The starting design was a 77-residue helical minibinder, modelled with its second and third helices against a 2Fe-2S ferredoxin from Cytophagales.

Target sequence: MPKVVIKNLKHKEFTFENSQHTILQGLQAAGQDFMFACGGKGRCTTCRVRVLEGAELLSELTAAEYKFATQGRLQPDERLTCQAQIITNHTTQHLVLYVPKPCQLPHLEYNE

Starting sequence: QTMRDIADEHERTLLRIYREVRDPRLFTRLFLREHARSFDKVADLAGRPTKEADRIMREMEIRALRVHDMYKIMLAQ

Folding the sequences together gives this model.
């Protein structure tokens, strides 16, 4: 099961179940507060993260993500945590994430 | 109630939360709950993805992120 790391949240580490859960679902199950404005249904971009390492561990872009990318609202190195699923179950690789500033919550301390 | 009315009420509610809530953890809870609620209302009224619903939801996102940013700036003062 790949380790998930949020680099700019003090390198906080998570281990999700090796299944079809989205990144957002895994964070919620771990009790980690995270931005998701549209209820996690791919209707907005507020749940986005930059993927610094491990993009190959993630499912392909969904229709919602593709739409936002063509509108310039999702950058090539970004994924929506409510859409992206971890699909690799045979690796010691890490998924390393960075929370963009607009998506950072006011009660958490992010670094860098 | 129109999609525009929902979007305007959403912004008014977020601005009230911004003005009244000084605990940032409580702000986060109320912000996320209100935003999700209002997006669900627009989606329910539209019935399916439409160009108009997309435009309204994009505007709602922009307004919400502006209020969110204002709150973070306020906390930094």
């Amino acid at each position: 099961m790949p380790k998930v790391v949020i680099k700019n949240l003090k390198h906080k580490e998570f281990t999700f179940e090796n299944s079809q859960h989205t990144i957002l679902q895994g964070l919620q199950a771990a009790g980690q507060d995270f931005m998701f404005a549209c209820g996690g249904k791919g209707r907005c971009t507020t749940c986005r993260v930059r993927v610094l390492e491990g993009a190959e561990l993630l499912s392909e872009l969904t229709a919602a993500e593709y739409k936002f990318a063509t509108q310039g609202r999702l950058q090539p190195d970004e994924r929506l945590t409510c859409q992206a699923q971890i699909i690799t179950n045979h690796t010691t690789q890490h998924l390393v994430l960075y929370v963009p500033k607009p998506c950072q919550l006011p009660h958490l301390e992010y670094n860098e | 109630q129109t999609m525009r009315d929902i979007a305007d009420e959403h912004e008014r509610t977020l601005l009230r939360i911004y003005r009244e809530v000084r605990d940032p953890r409580l702000f986060t809870r109320l912000f996320l709950r209100e935003h999700a609620r209002s997006f669900d209302k627009v989606a329910d009224l539209a019935g399916r993805p439409t160009k108009e619903a997309d435009r309204i939801m994009r505007e709602m996102e922009i307004r919400a992120l502006r209020v969110h940013d204002m709150y973070k700036i306020m906390l930094a003062q």

Helix 2 lay along the target's loops at D33–A37, R43–C44 and L105–H107. Helix 3 ran from the target's K67 and R73, past R43–T46, to K101–P106. All structures and changes in binding described here came from computation rather than measurement. Each variant was built on, and compared with, the best design so far, termed the incumbent.

The E61M variant's predicted grip on the target was far looser than before. In helix 3, E61 had packed against the target's C44, T45 and T46, hydrogen-bonded to T45 and its backbone, and formed a salt bridge with R73. Methionine lacks the carboxylate for those polar bonds, which may explain why it could not be placed reliably.

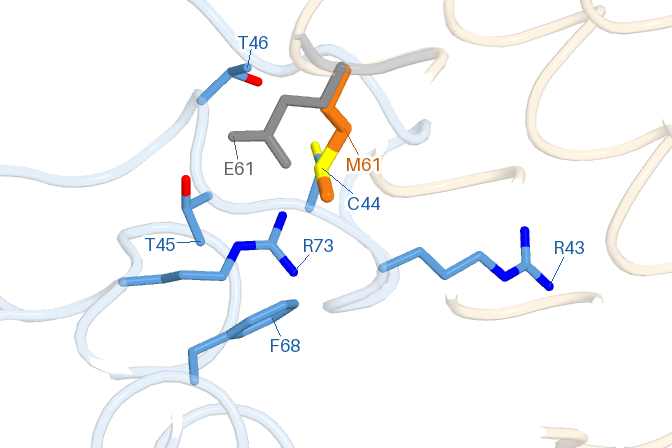
E61M overlaid on the earlier pose near target R43–T46, F68 and R73, with the old side chain gray, the new one orange and target residues blue. These views use one predicted model apiece and draw its polar contacts as dashes; the text counts only contacts that most of the models share.

In the model, D40W+E61W appeared to leave the binder much worse at binding. Bulky, neutral rings replaced the carboxylates that had paired with the target's R43 and R73, respectively. No dependable pose emerged, and the loss could not be apportioned between the changes.

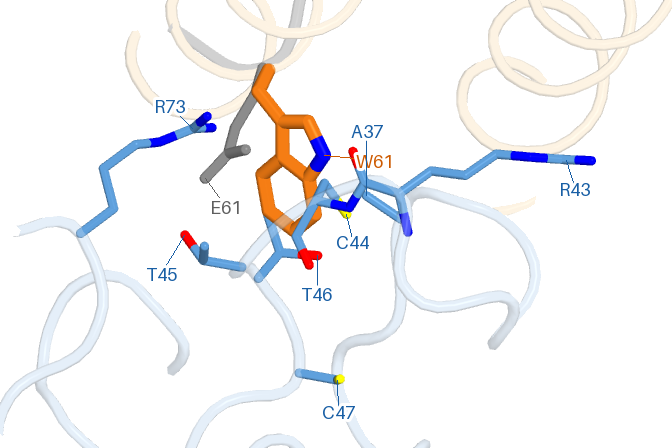
E61W overlaid on the earlier pose near target A37, R43–C47 and R73.

With F31M, predicted recognition of the target roughly equalled the incumbent's. The helix 2 phenylalanine had rested on the target's M35, whereas methionine made no lasting contact. The binder's F39 also shifted from target R43 and C44 to A37. The ring at position 31 therefore seemed dispensable, although the starting design remained the incumbent.

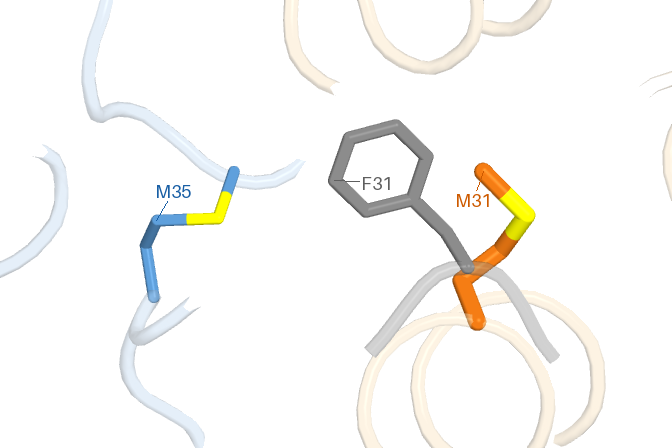
F31M beside target M35.

Y71R was predicted to loosen the grip greatly. The helix 3 tyrosine had lain against the target's P106, and the arginine variant had no convincing pose. Aromatic rings stack well on proline, and a flexible, charged chain was probably a poor substitute.

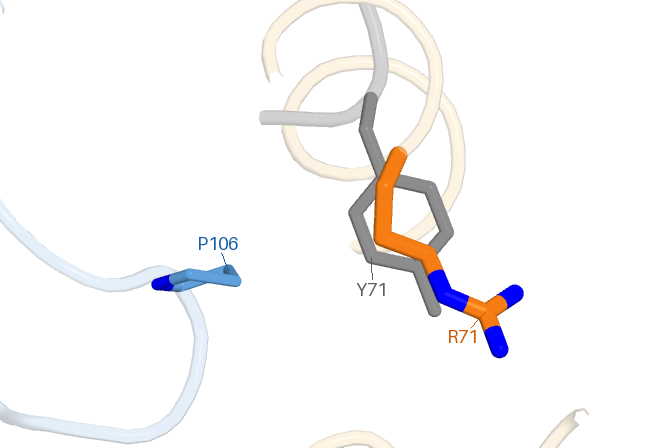
Y71R beside target P106.

F31L+A43R appeared to make the modelled binder far worse at binding. Leucine only grazed the target's M35. In helix 2, the binder's small A43 had fitted against target R43, but its replacement brought positive charge close to that residue and K41, and the binder's D40 lost its salt bridge. Repulsion was a plausible cause, though neither change was tested alone.

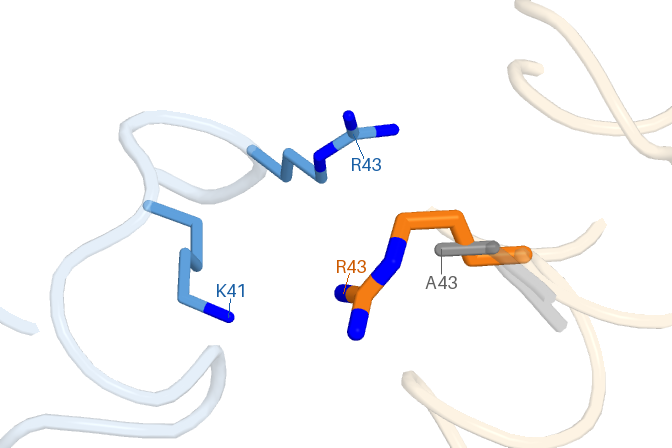
The binder's A43R beside target K41 and R43.

For P24N+L65Q, computed recognition was much poorer than the incumbent's. In helix 2, N24 kept proline's contacts with target P106 and H107 and added a hydrogen bond to the P106 backbone. In helix 3, Q65 gave up leucine's packing on target T46 to bond with the P102 backbone. Meanwhile, the binder's F27, H68 and K72 all lost contact with P106, suggesting that the new bonds did not repay the disturbed packing.

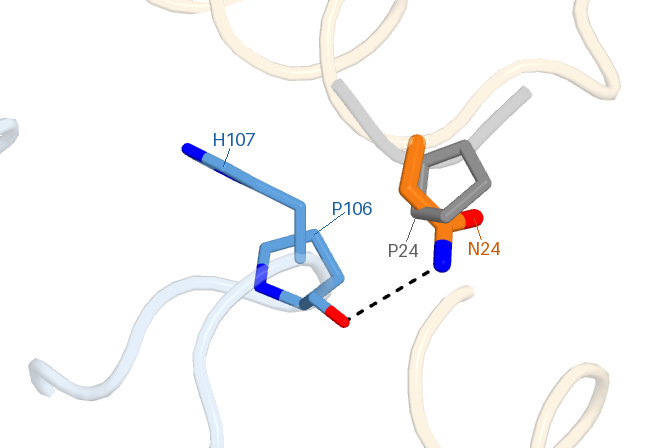
P24N beside target P106 and H107.

The R58F+H68N variant's predicted grip was tighter than before, and it became the incumbent. Both positions lay in helix 3. Phenylalanine preserved the packing on target R73 while removing the like charge that R58 had placed beside it. Asparagine exchanged histidine's packing on target M35 and P106 for a hydrogen bond to the Q104 backbone. Relief of repulsion, the new bond or both could have accounted for the gain.

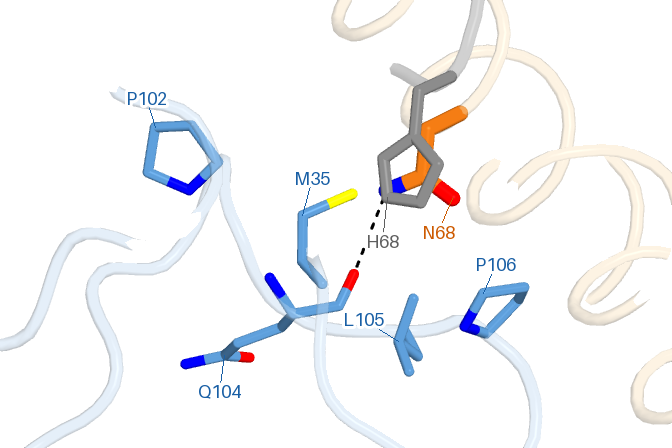
H68N among target M35, P102 and Q104–P106.

In the model, D69A left the binder about as good at binding. Neither aspartate nor alanine at this helix 3 position engaged the target steadily, so the charge apparently mattered little. The change was not kept.

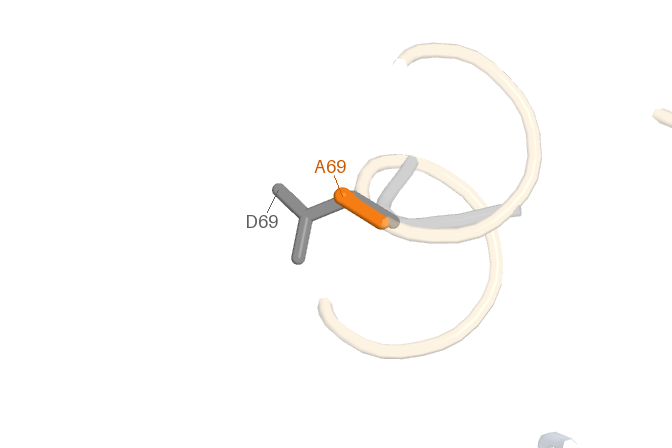
D69A, with no target residue near enough to draw.

With V67I, predicted recognition was essentially that of the incumbent, which stayed in place. This helix 3 side chain grew slightly but still had no persistent target contact. The binder's E61 stopped packing on target C44, at no evident cost.

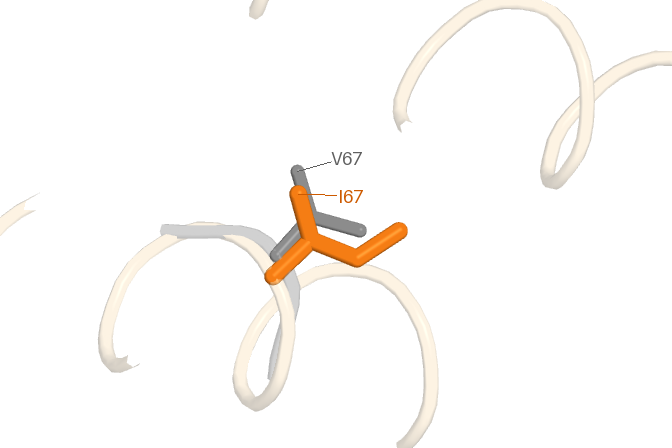
V67I, with no target residue close enough to show.

The M3L variant's computed grip was neither clearly tighter nor looser, and the change was set aside. One hydrophobic residue replaced another in helix 1, away from the interface. Again, the binder's E61 lost its packing on target C44.

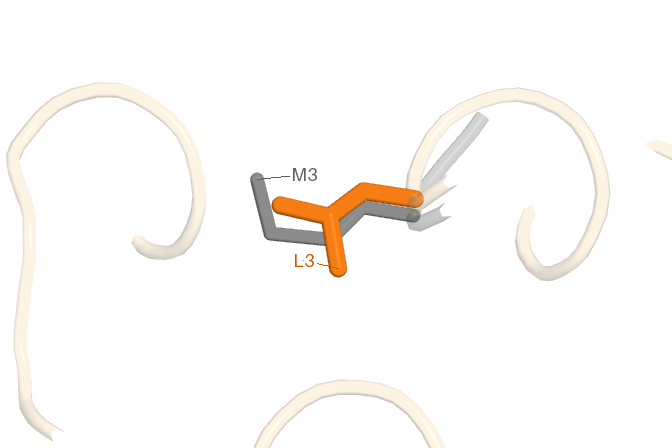
M3L, with no target residue within drawing range.

E61T appeared to leave the modelled binder worse at binding. Threonine retained only the packing on target T46, losing the contact with C44, the hydrogen bonds to T45 and the salt bridge with R73. Polarity alone seemed insufficient without glutamate's reach and charge.

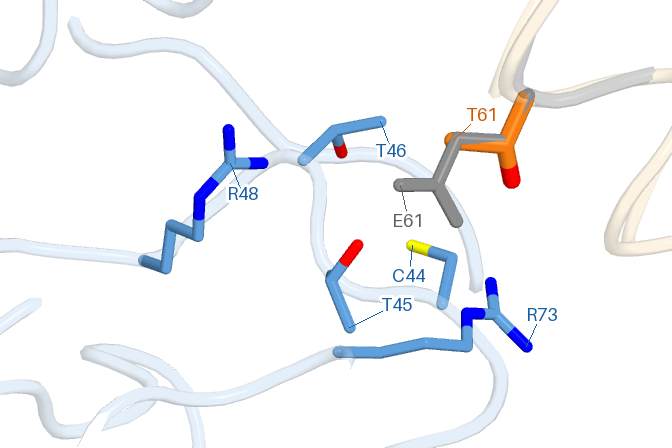
E61T among target C44–T46, R48 and R73.

For L26E, predicted recognition approximately matched the incumbent's, and the change was dropped. Although in helix 2, neither the leucine nor the glutamate made steady contact with the target, so the new charge had no partner there.

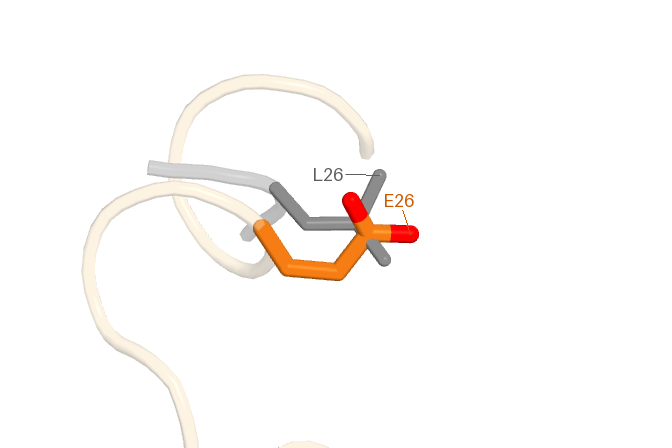
L26E, with no target residue near enough to draw.

R4E left the predicted grip much as it was and was likewise not adopted. The charge reversal fell in helix 1, where neither side chain engaged the target. As with L26E, the packing of the binder's E61 on target C44 lapsed without apparent penalty.

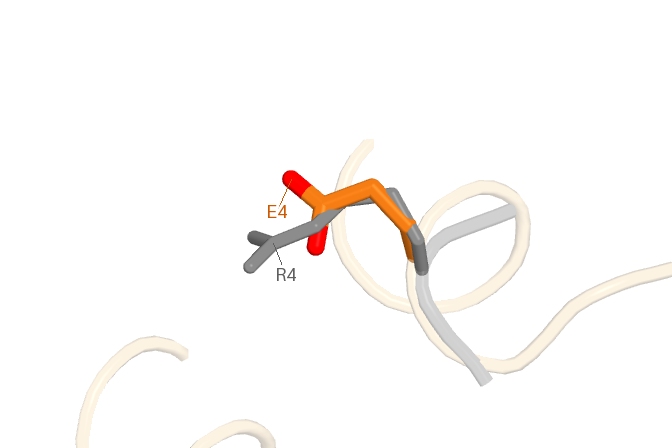
R4E, with no target residue close enough to show.

In the model, T28Q made the binder far worse at binding. In helix 2, glutamine kept threonine's packing on target L105 and H107 and its hydrogen bond to H107, and also reached D33. Elsewhere, the binder's N68 gained contact with P106, but L32 left M35, F39 left A37, and K72 lost its bond to the Q104 backbone. The longer side chain may have unsettled the wider fit, although its own contacts did not explain so large a loss.

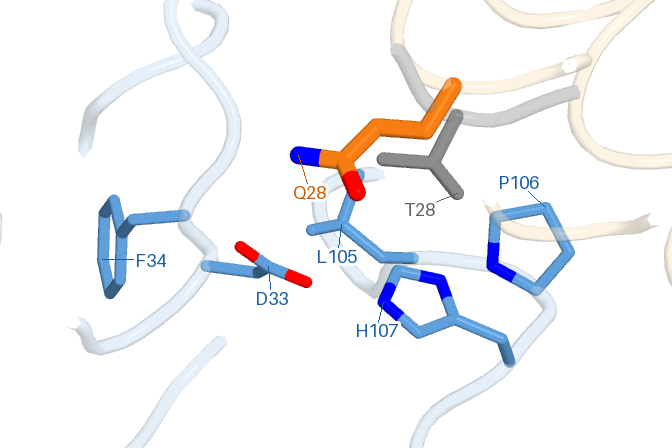
T28Q among target D33, F34 and L105–H107.

With F58Y+K72H, computed recognition was about equal to the incumbent's, and neither change was retained. Tyrosine packed on target R73 as phenylalanine had. In helix 3, H72 kept lysine's bond to the target's Q104 backbone and its contact with P106, while trading the bond to the K101 backbone for packing on Q104. The pair appeared to preserve what mattered at both sites.

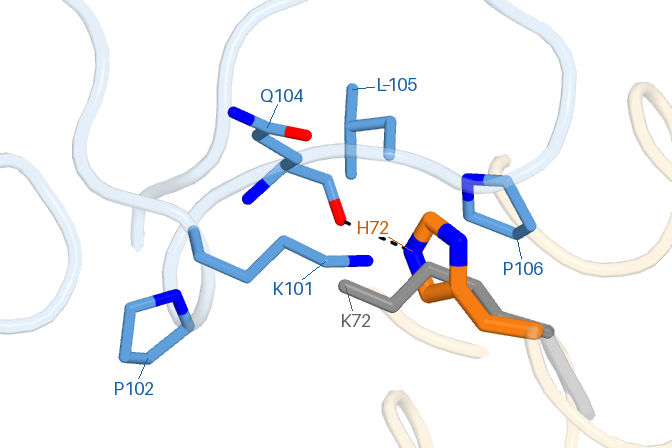
K72H among target K101, P102 and Q104–P106.

The H35S variant's predicted grip was far tighter than before, making it the new incumbent. The helix 2 histidine had merely packed on target A37; serine kept that contact and hydrogen-bonded to the A37 backbone, next to the existing backbone bond from the binder's A36. The binder's N68 also gained packing on target M35. A small hydroxyl-bearing residue probably suited this close approach better than a ring.

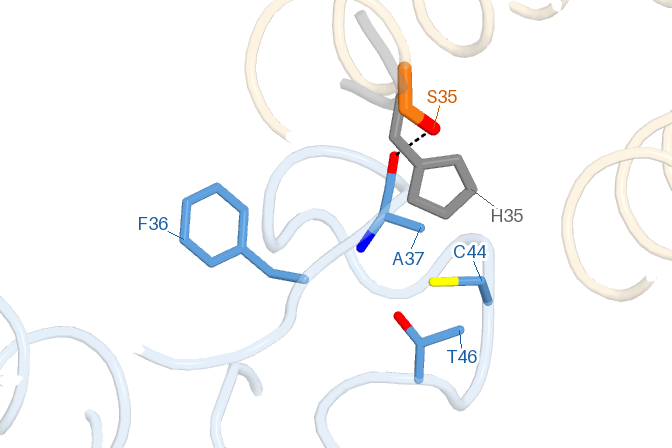
H35S among target F36, A37, C44 and T46.

F39L appeared to leave the modelled binder worse at binding, and was not kept. In the incumbent, this helix 2 ring spanned target A37, C38 and C44, whereas leucine reached only C38. The bond from the binder's S35 to A37 and the packing of N68 on M35 also disappeared, suggesting that the ring helped to seat the binder against this loop.

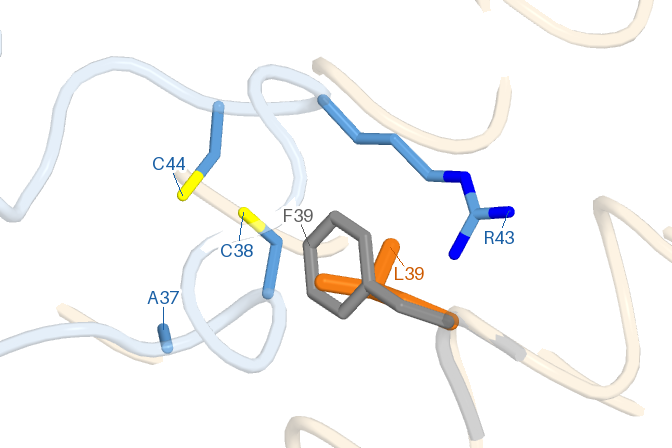
F39L among target A37, C38, R43 and C44.

For M57W+E61L, predicted recognition was poorer than the incumbent's. In helix 3, tryptophan packed on target R43 as methionine had, though the binder's A43 lost that contact. Leucine preserved glutamate's packing on target C44–T46 but could neither hydrogen-bond to T45 nor pair with R73. Losing those polar bonds would fit the other variants at position 61, but a contribution from tryptophan could not be excluded.

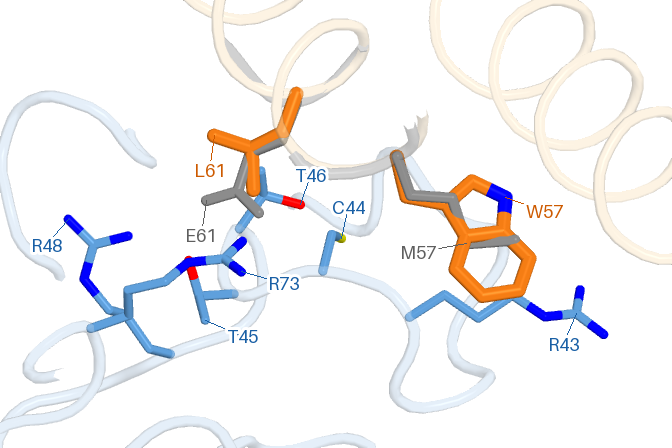
M57W+E61L among target R43–T46, R48 and R73.

The best design overall was thus H35S+R58F+H68N. It was predicted to bind far better than the starting design, and its interface was modelled with confidence.

Final sequence: QTMRDIADEHERTLLRIYREVRDPRLFTRLFLRESARSFDKVADLAGRPTKEADRIMFEMEIRALRVNDMYKIMLAQ

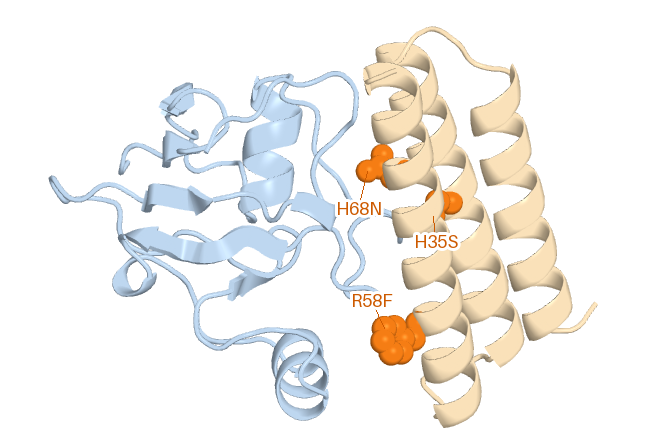
The final complex, with the target pale blue, the binder pale orange and the side chains differing from the start as orange spheres.

For this target, the predictions favored a binder with glutamate at 61 to join target T45 and R73, serine at 35 to bond with the A37 backbone, and phenylalanine at 39 to cover A37, C38 and C44. Compact threonine was preferred at 28, against target L105 and H107, and tyrosine at 71, against P106. A neutral aromatic residue at 58 and asparagine at 68 were favored as a pair. The binder's R25, D40 and D54 complemented target D33, K41/R43 and K67, respectively, although their individual worth was not established.

The predictions argued against replacing the binder's E61, lengthening T28, removing the rings at 39 or 71 and, more tentatively, placing positive charge near target K41, R43 or R73. New hydrogen bonds did not help when packing around target P106 was lost, and changes away from the interface offered no clear predicted gain.